Designing a minibinder for a maltogenic amylase-like protein

The starting design is an 85-residue helical minibinder modelled against a maltogenic amylase-like C-terminal domain-containing protein from Ignavibacteriales. All structures and binding effects here are computed predictions, with no experimental measurements behind them.

Target sequence: MSGASDPDNRRMMRFGNELSNYEKQTLNSVRKIINIRKSHSALSYGDFYTLHADSSIYCYLRSDFNERILVVINKSDETKQLTIILPIEYHATNAKSLIDKSELKFGNNKAEYEIEGRGYNYFLLK

Starting binder sequence: QNYFFELYLVIQALYKGADPDDHDALIAFTKRLIKKAKEEGGDDPENKEIIKDLKLIIELKKFMKKNGIKDPFEGLKQFQAAKQQ

Here is the predicted structure of the unmutated complex.
């Protein structure tokens, strides 16, 4: 029997310091995303093309005449291994993250990417 | 213009304190983010911009809840259509 589970509706309040840390971390990420958006016309005025959307993963492209940016968001708690497939008209061979040091390599319009639970990334396609 | 929507998708993912699909929890959390941004400098132009986007996220979430919409992409589509009327 798994009656050892004790989460209740007050879990957020039980971890007051952790709640404040989540708020700070989230606000810092919001600021980072807004700054990236200011620097990239595709994120302000570009087209929006969904590659994949489900209960865990959002994966989509933002594009204009200047650039194409791949956005990946994992709203689950689990690290996910993804095969990202670009439309054939997107002839990218490489993508560099605007968030961290990560880089994607595309072969045959496919790239493998491991995204951590509750994580996100923005990749500038080349 | 969909720039607040990307912020919504990211906030939904980043907030580990609740089920990402819980409308009321995310509305409450987003209101706390607004309060936090005001405390860190409500007159700062960067924080004013953040607060504006967070308020739009709350409006979208409330609209989705009122209309029984769970898919955020469908929610945004209907939200924008309603604003044009």
């Amino acid at each position: 029997m798994s009656g050892a589970s004790d989460p209740d509706n007050r879990r957020m309040m039980r971890f007051g310091n952790e709640l404040s840390n989540y708020e700070k971390q989230t606000l810092n990420s919001v600021r980072k995303i807004i700054n990236i958006r200011k620097s990239h016309s595709a994120l302000s005025y570009g087209d929006f093309y969904t590659l994949h959307a489900d209960s865990s993963i959002y994966c989509y492209l933002r594009s204009d005449f200047n650039e194409r940016i791949l956005v990946v968001i994992n709203k689950s708690d689990e690290t996910k291994q993804l095969t990202i497939i670009l439309p054939i008209e997107y002839h990218a061979t490489n993508a560099k993250s605007l968030i961290d040091k990560s880089e994607l390599k595309f072969g045959n319009n496919k790239a493998e990417y491991e995204i951590e639970g509750r994580g996100y990334n923005y990749f500038l396609l080349k | 213009q969909n720039y607040f929507f990307e912020l919504y998708l990211v906030i939904q993912a980043l907030y580990k304190g609740a089920d990402p699909d819980d409308h009321d929890a995310l509305i409450a959390f987003t209101k706390r983010l607004i309060k936090k941004a005001k405390e860190e400098g409500g007159d700062d132009p960067e924080n004013k911009e953040i607060i504006k986007d967070l308020k739009l996220i709350i409006e979208l979430k409330k609209f989705m809840k009122k209309n029984g919409i769970k898919d955020p992409f469908e929610g945004l589509k209907q939200f924008q259509a309603a604003k044009q009327q």

The binder's first helix lies between a target helix carrying V30, I33 and I34 and strands carrying F48, Y58, Y60 and Y120. The loop after it reaches target Y22, K75 and R118. Binder helices 2 and 3 follow the target helix from E23 to K38, while helix 4 touches the strands.

Each candidate makes one or more replacements in the binder and is compared with the reference, the best design so far.

1. What does E6→D do in helix 1? The glutamate hydrogen-bonds to target Y60 and Y122 and forms a salt bridge with R62. The modelled interaction gets much stronger, and this candidate becomes the reference. Aspartate gives up the Y122 bond but keeps the other two and touches target F48, while binder N2 gains contacts with F48 and R62. The shorter side chain probably fits this space better.

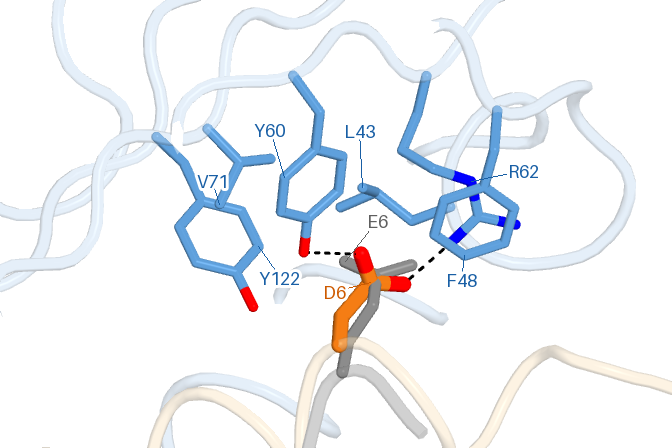
E6→D near target F48, Y60, R62 and Y122, with the old side chain gray, the new one orange and target residues blue. In every panel, a dashed line is a polar contact in that particular model; the description keeps to bonds found in a majority of the models.

2. How does A18→V fare in the loop, where alanine has no lasting contact with the target? The predicted interaction is about the same, so the reference stays. Valine's only contact is a backbone hydrogen bond to target R118, which suggests that the extra side-chain bulk adds little.

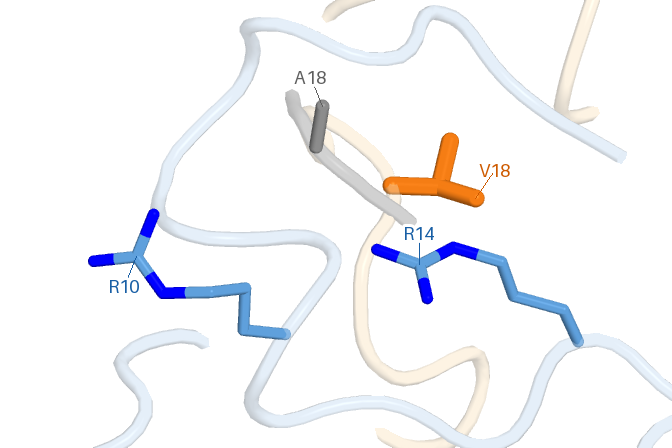
A18→V with target R10 and R14.

3. What follows from D6→Y with K16→D? D6 engages target F48, Y60 and R62, and loop residue K16 lies against target Y22. The pair is predicted to be severely damaging and is dropped. The model cannot place this binder reliably, so there are no new contacts to read. Crowding by tyrosine is plausible, but the charge reversal at position 16 could also contribute.

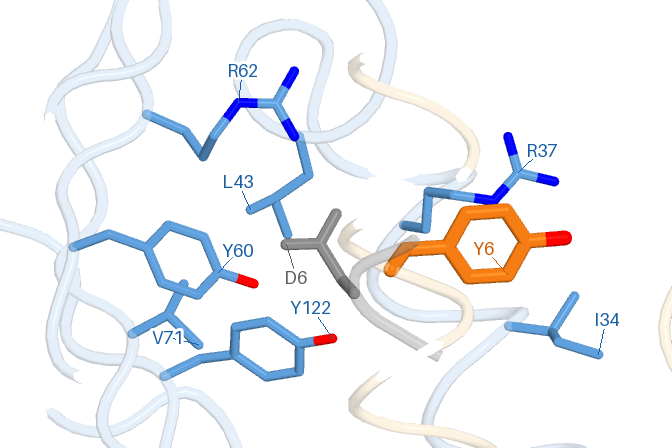
D6→Y with target R37, Y60, R62 and Y122.

4. How does L7→F affect helix 1, where leucine nestles among target V30, I33 and I34? This candidate is far inferior by the score and is set aside. Phenylalanine keeps V30 and I34 but misses I33, and binder V10 and I50 each lose a hydrophobic contact. The rigid ring seems to fit this aliphatic patch poorly and disturb its neighbors.

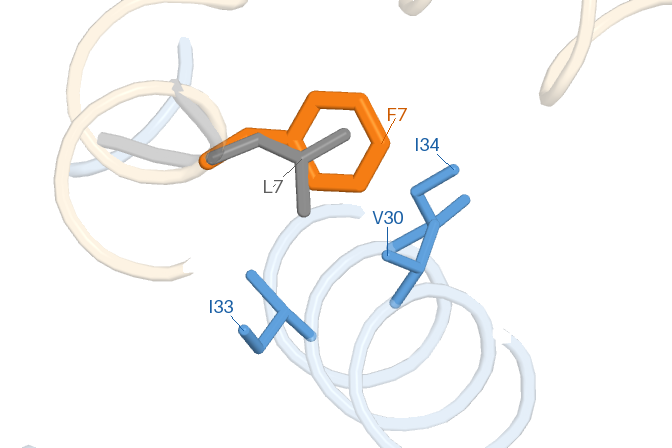
L7→F with target V30, I33 and I34.

5. What happens with F5→K, K16→M and D21→Q together? F5 rests on target F48, K16 touches target Y22, and D21 pairs with target K75. The combination is computed to be unfavorable and is not kept. K5 and M16 retain the old partners, but the K75 salt bridge disappears and binder N2 loses F48 and R62. Any of these losses might matter.

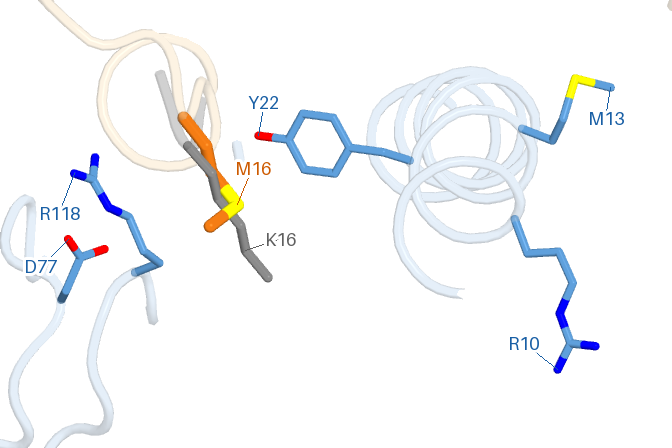
K16→M with target M13, Y22 and R118.

6. What comes of L14→V at the end of helix 1? Leucine touches target T26 and bonds through its backbone to Y22. The replacement is predicted to be tolerated, without displacing the reference. Valine contacts target T26 and Y120, while other contacts come and go. A smaller hydrophobic side chain apparently suffices.

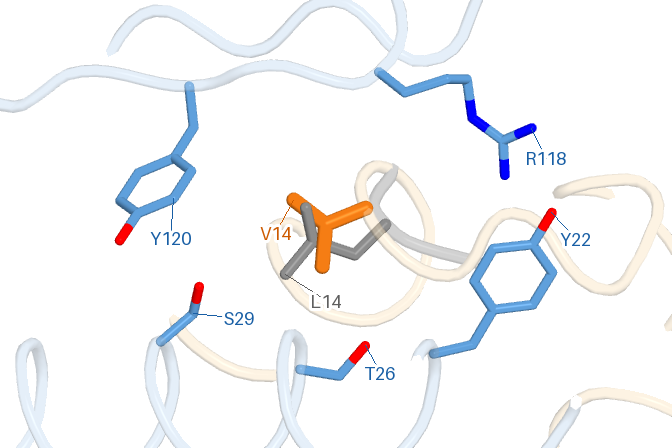
L14→V with target Y22, T26 and Y120.

7. How do R32→F and F73→L fare? R32 in helix 2 forms a salt bridge with target E23, and F73 in helix 4 lies against target Y58 and Y60. By the model, binding is about as likely as before, and the reference stands. F32 still touches E23 without the charge pairing, and L73 meets target F48 and Y58. Both sites seem adaptable, though opposing effects could cancel.

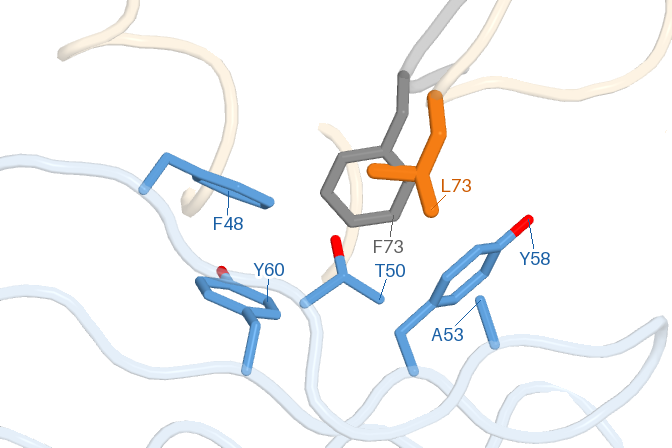
F73→L with target F48, Y58 and Y60.

8. What does D21→Q do alone, given the aspartate's salt bridge to target K75? The modelled interaction hardly changes, so the reference is retained. Glutamine finds no regular partner, implying that this bridge is dispensable. Candidate 5's setback therefore more likely involves its other replacements or their combination.

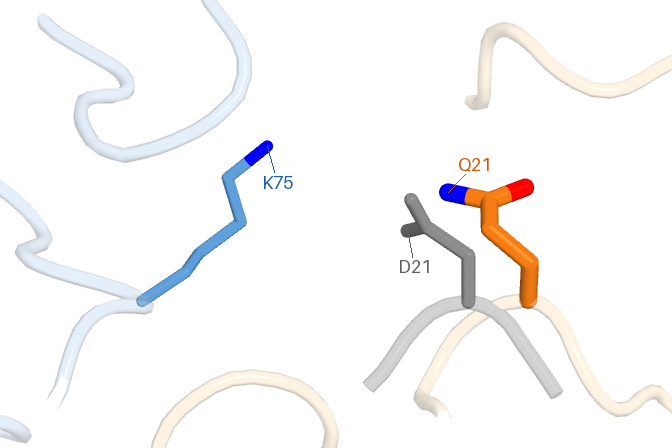
D21→Q with target K75.

9. What is the effect of D6→A with E40→W? D6 bonds to target Y60 and R62, while E40 in helix 2 pairs with target R31. The candidate is level with the reference by the score and is not adopted. Alanine touches only target Y122, tryptophan lies against target K24 and L27, and binder E46 takes over the R31 bridge. These gains may offset the lost bonds, or small size may matter more than charge at position 6.

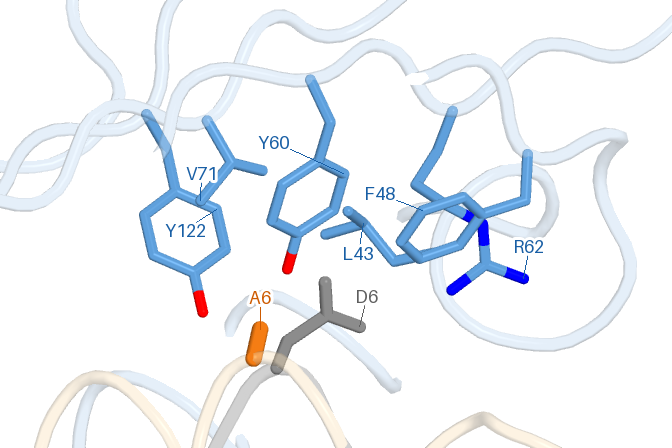
D6→A with target Y60, R62 and Y122.

10. What happens when D6→E accompanies F73→V? D6 contacts target F48, Y60 and R62, and F73 touches target Y58 and Y60. The modelled interaction gets weaker, and neither replacement is kept. The binder settles in a different position, with E6 still bonded to Y60 and R62 but V73 touching only Y58. This agrees with candidate 1's preference for aspartate, although the smaller valine may share responsibility.

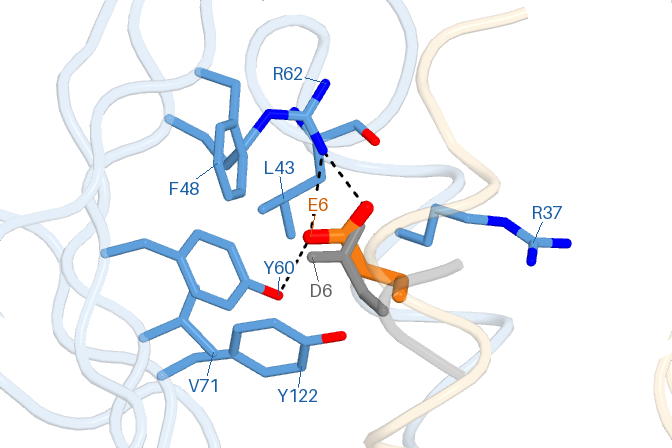
D6→E with target R37, F48, Y60 and R62.

11. How does the set Y3→D, Y15→F and I50→V perform? Y3 touches target R37 and S44, Y15 makes backbone bonds to target Y22 and R118, and I50 in helix 3 contacts target V30, R31 and I34. The set is predicted to be advantageous and becomes the reference. D3 adds a salt bridge to R37, F15 keeps the R118 bond, and V50 retains only I34. The new charge pair is a plausible contributor, but no replacement is tested separately.

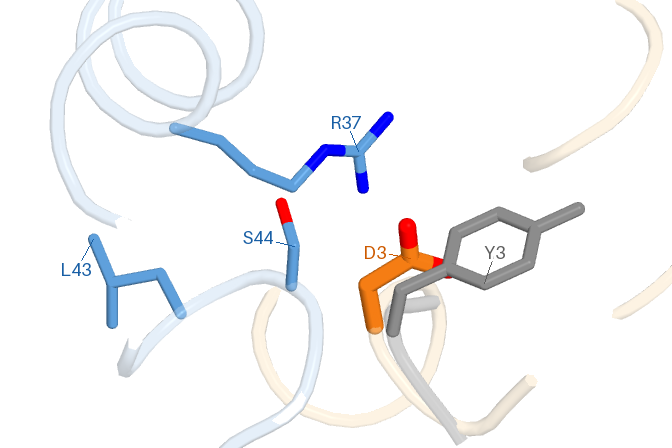
Y3→D with target R37, L43 and S44.

12. What do N2→R and F5→Q do, when both original residues touch target F48? The computed effect is neutral, leaving the reference in place. Q5 still meets F48, while R2 brings a positive charge close to target R37. Binder D3 switches its salt bridge from R37 to target R62, which may compensate for the repulsion.

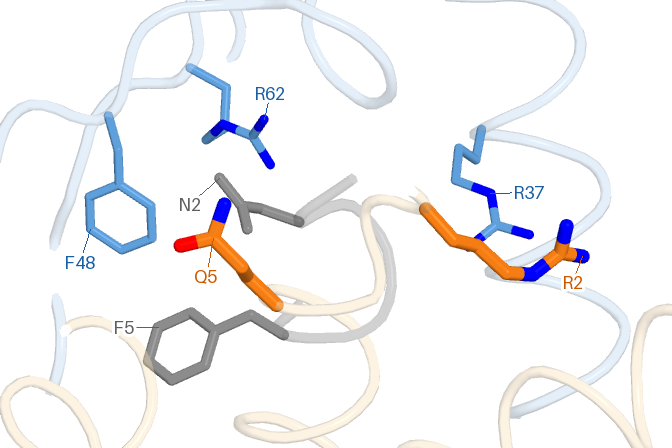
F5→Q and N2→R with target R37, F48 and R62.

13. What results from K16→P with F29→Y? K16 leans on target Y22, and F29 in helix 2 meets target E23 and T26. This candidate is superior by the score and becomes the reference. Proline touches target M13 as well as Y22, and tyrosine adds hydrogen bonds to T26 and the Y22 backbone. The hydroxyl may anchor helix 2 while proline steadies the loop, though their shares are unknown.

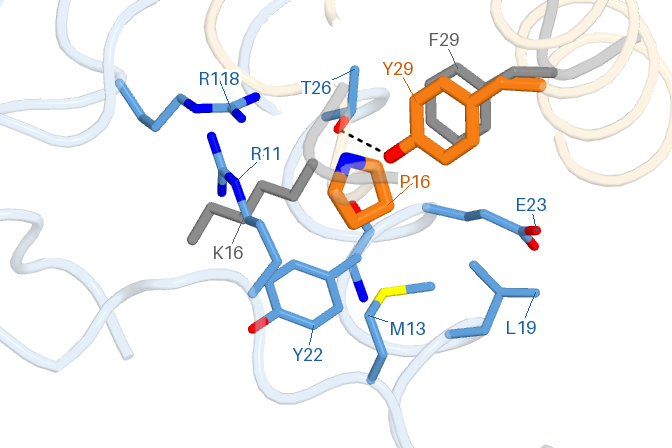
F29→Y and K16→P with target M13, Y22, E23 and T26.

14. How do P16→K and K36→Q fare? P16 contacts target M13 and Y22, while K36 in helix 2 hydrogen-bonds to target S20 and touches E23, K24 and L27. The candidate is less likely to bind, by the model, and is discarded. K16 contacts target Y22 and R118 but not M13, and Q36 keeps only K24 and L27. A looser loop or the lost positive charge near E23 could explain the decline.

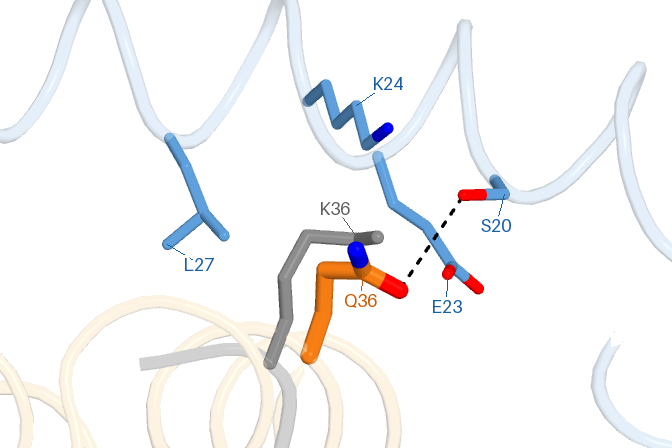
K36→Q with target S20, E23, K24 and L27.

15. What do L9→Y, A13→Q and L14→Y do along helix 1? L9 touches target Y58, Y60 and I73, A13 meets target K75 and R118, and L14 meets target T26 and Y120. The trio is computed to be strongly unfavorable and is dropped. Q13 bonds to the target N74 backbone and Y14 to target S29, but Y9 loses Y60, Y14 loses Y120, and binder D6 loses its R62 bridge. Together, the larger side chains probably disturb how the helix sits.

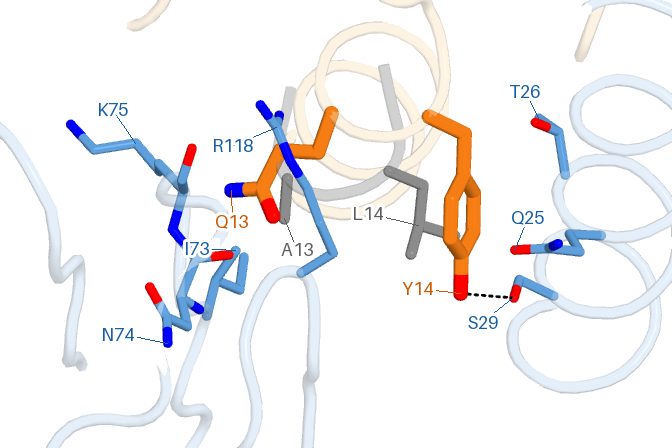
L14→Y and A13→Q with target T26, S29, N74 and R118.

16. What follows from D3→E, D6→N and F15→R? D3 pairs with target R37, D6 bonds to target Y60 and R62, and F15's backbone bonds to target R118. The predicted interaction weakens, so the reference stays. E3 keeps its bridge and adds a bond to target S44, while N6 holds Y60 and R62 by hydrogen bonds alone. R15 keeps its backbone bond, but the loop loses contacts with target K75. Added positive charge near the target's basic residues may be the cost.

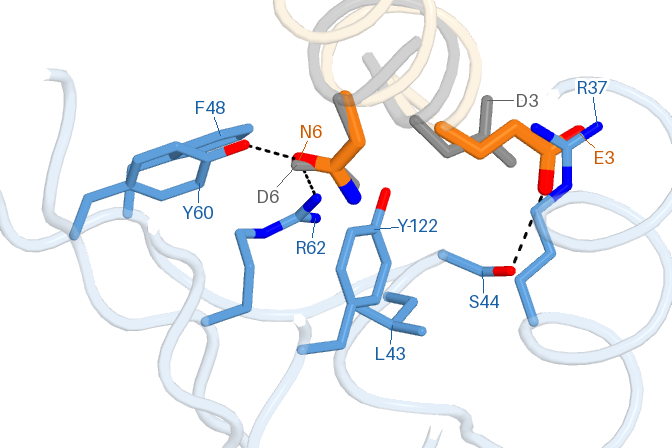
D6→N and D3→E with target R37, S44, Y60 and R62.

17. How does V10→L affect helix 1, where valine touches target I33, Y120 and Y122? The model finds no clear difference, and the reference is unchanged. Leucine keeps Y120 and trades the others for target S29 and V30, apparently exchanging one adequate hydrophobic fit for another.

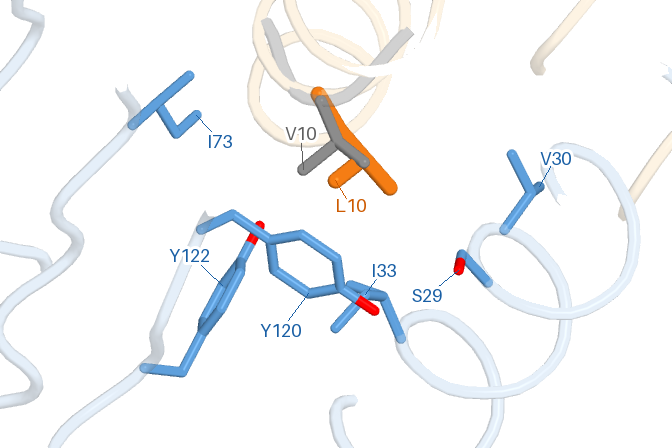
V10→L with target S29, V30, I33, Y120 and Y122.

The best design is candidate 13, carrying Y3→D, E6→D, Y15→F, K16→P, F29→Y and I50→V. It is far superior to the start by the score, and its interface is predicted with confidence.

Final binder sequence: QNDFFDLYLVIQALFPGADPDDHDALIAYTKRLIKKAKEEGGDDPENKEVIKDLKLIIELKKFMKKNGIKDPFEGLKQFQAAKQQ

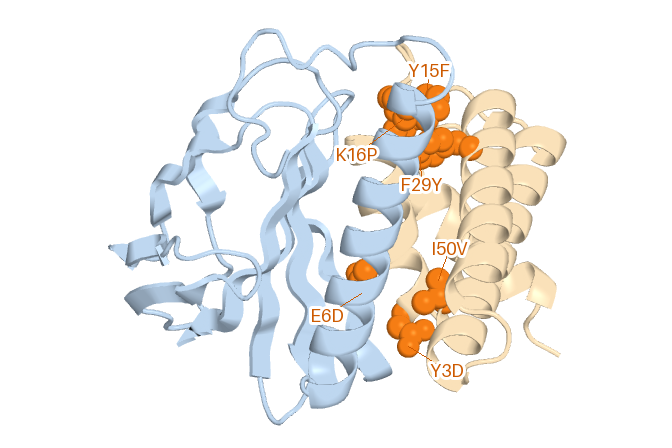
The final complex, with the target pale blue, the binder pale orange and side chains that differ from the start as orange spheres.

The predictions favor a closely fitting first helix. The clearest preferences are aspartate at binder position 6, beside target Y60 and R62, and leucine at 7, against target V30, I33 and I34. Valine and leucine both suit positions 10 and 14. With less certainty, because they are tested in combinations, the predictions also favor an acid at 3 near target R37, proline at 16 against target M13 and Y22, tyrosine at 29 bonding to target T26, and lysine at 36 near target E23. Binder positions 18 and 21 appear more forgiving.

The model argues against phenylalanine at binder position 7, against enlarging 9, 13 and 14 together, and against combining tyrosine at 6 with aspartate at 16. On this target, new hydrogen bonds are not expected to rescue a helix that fits poorly.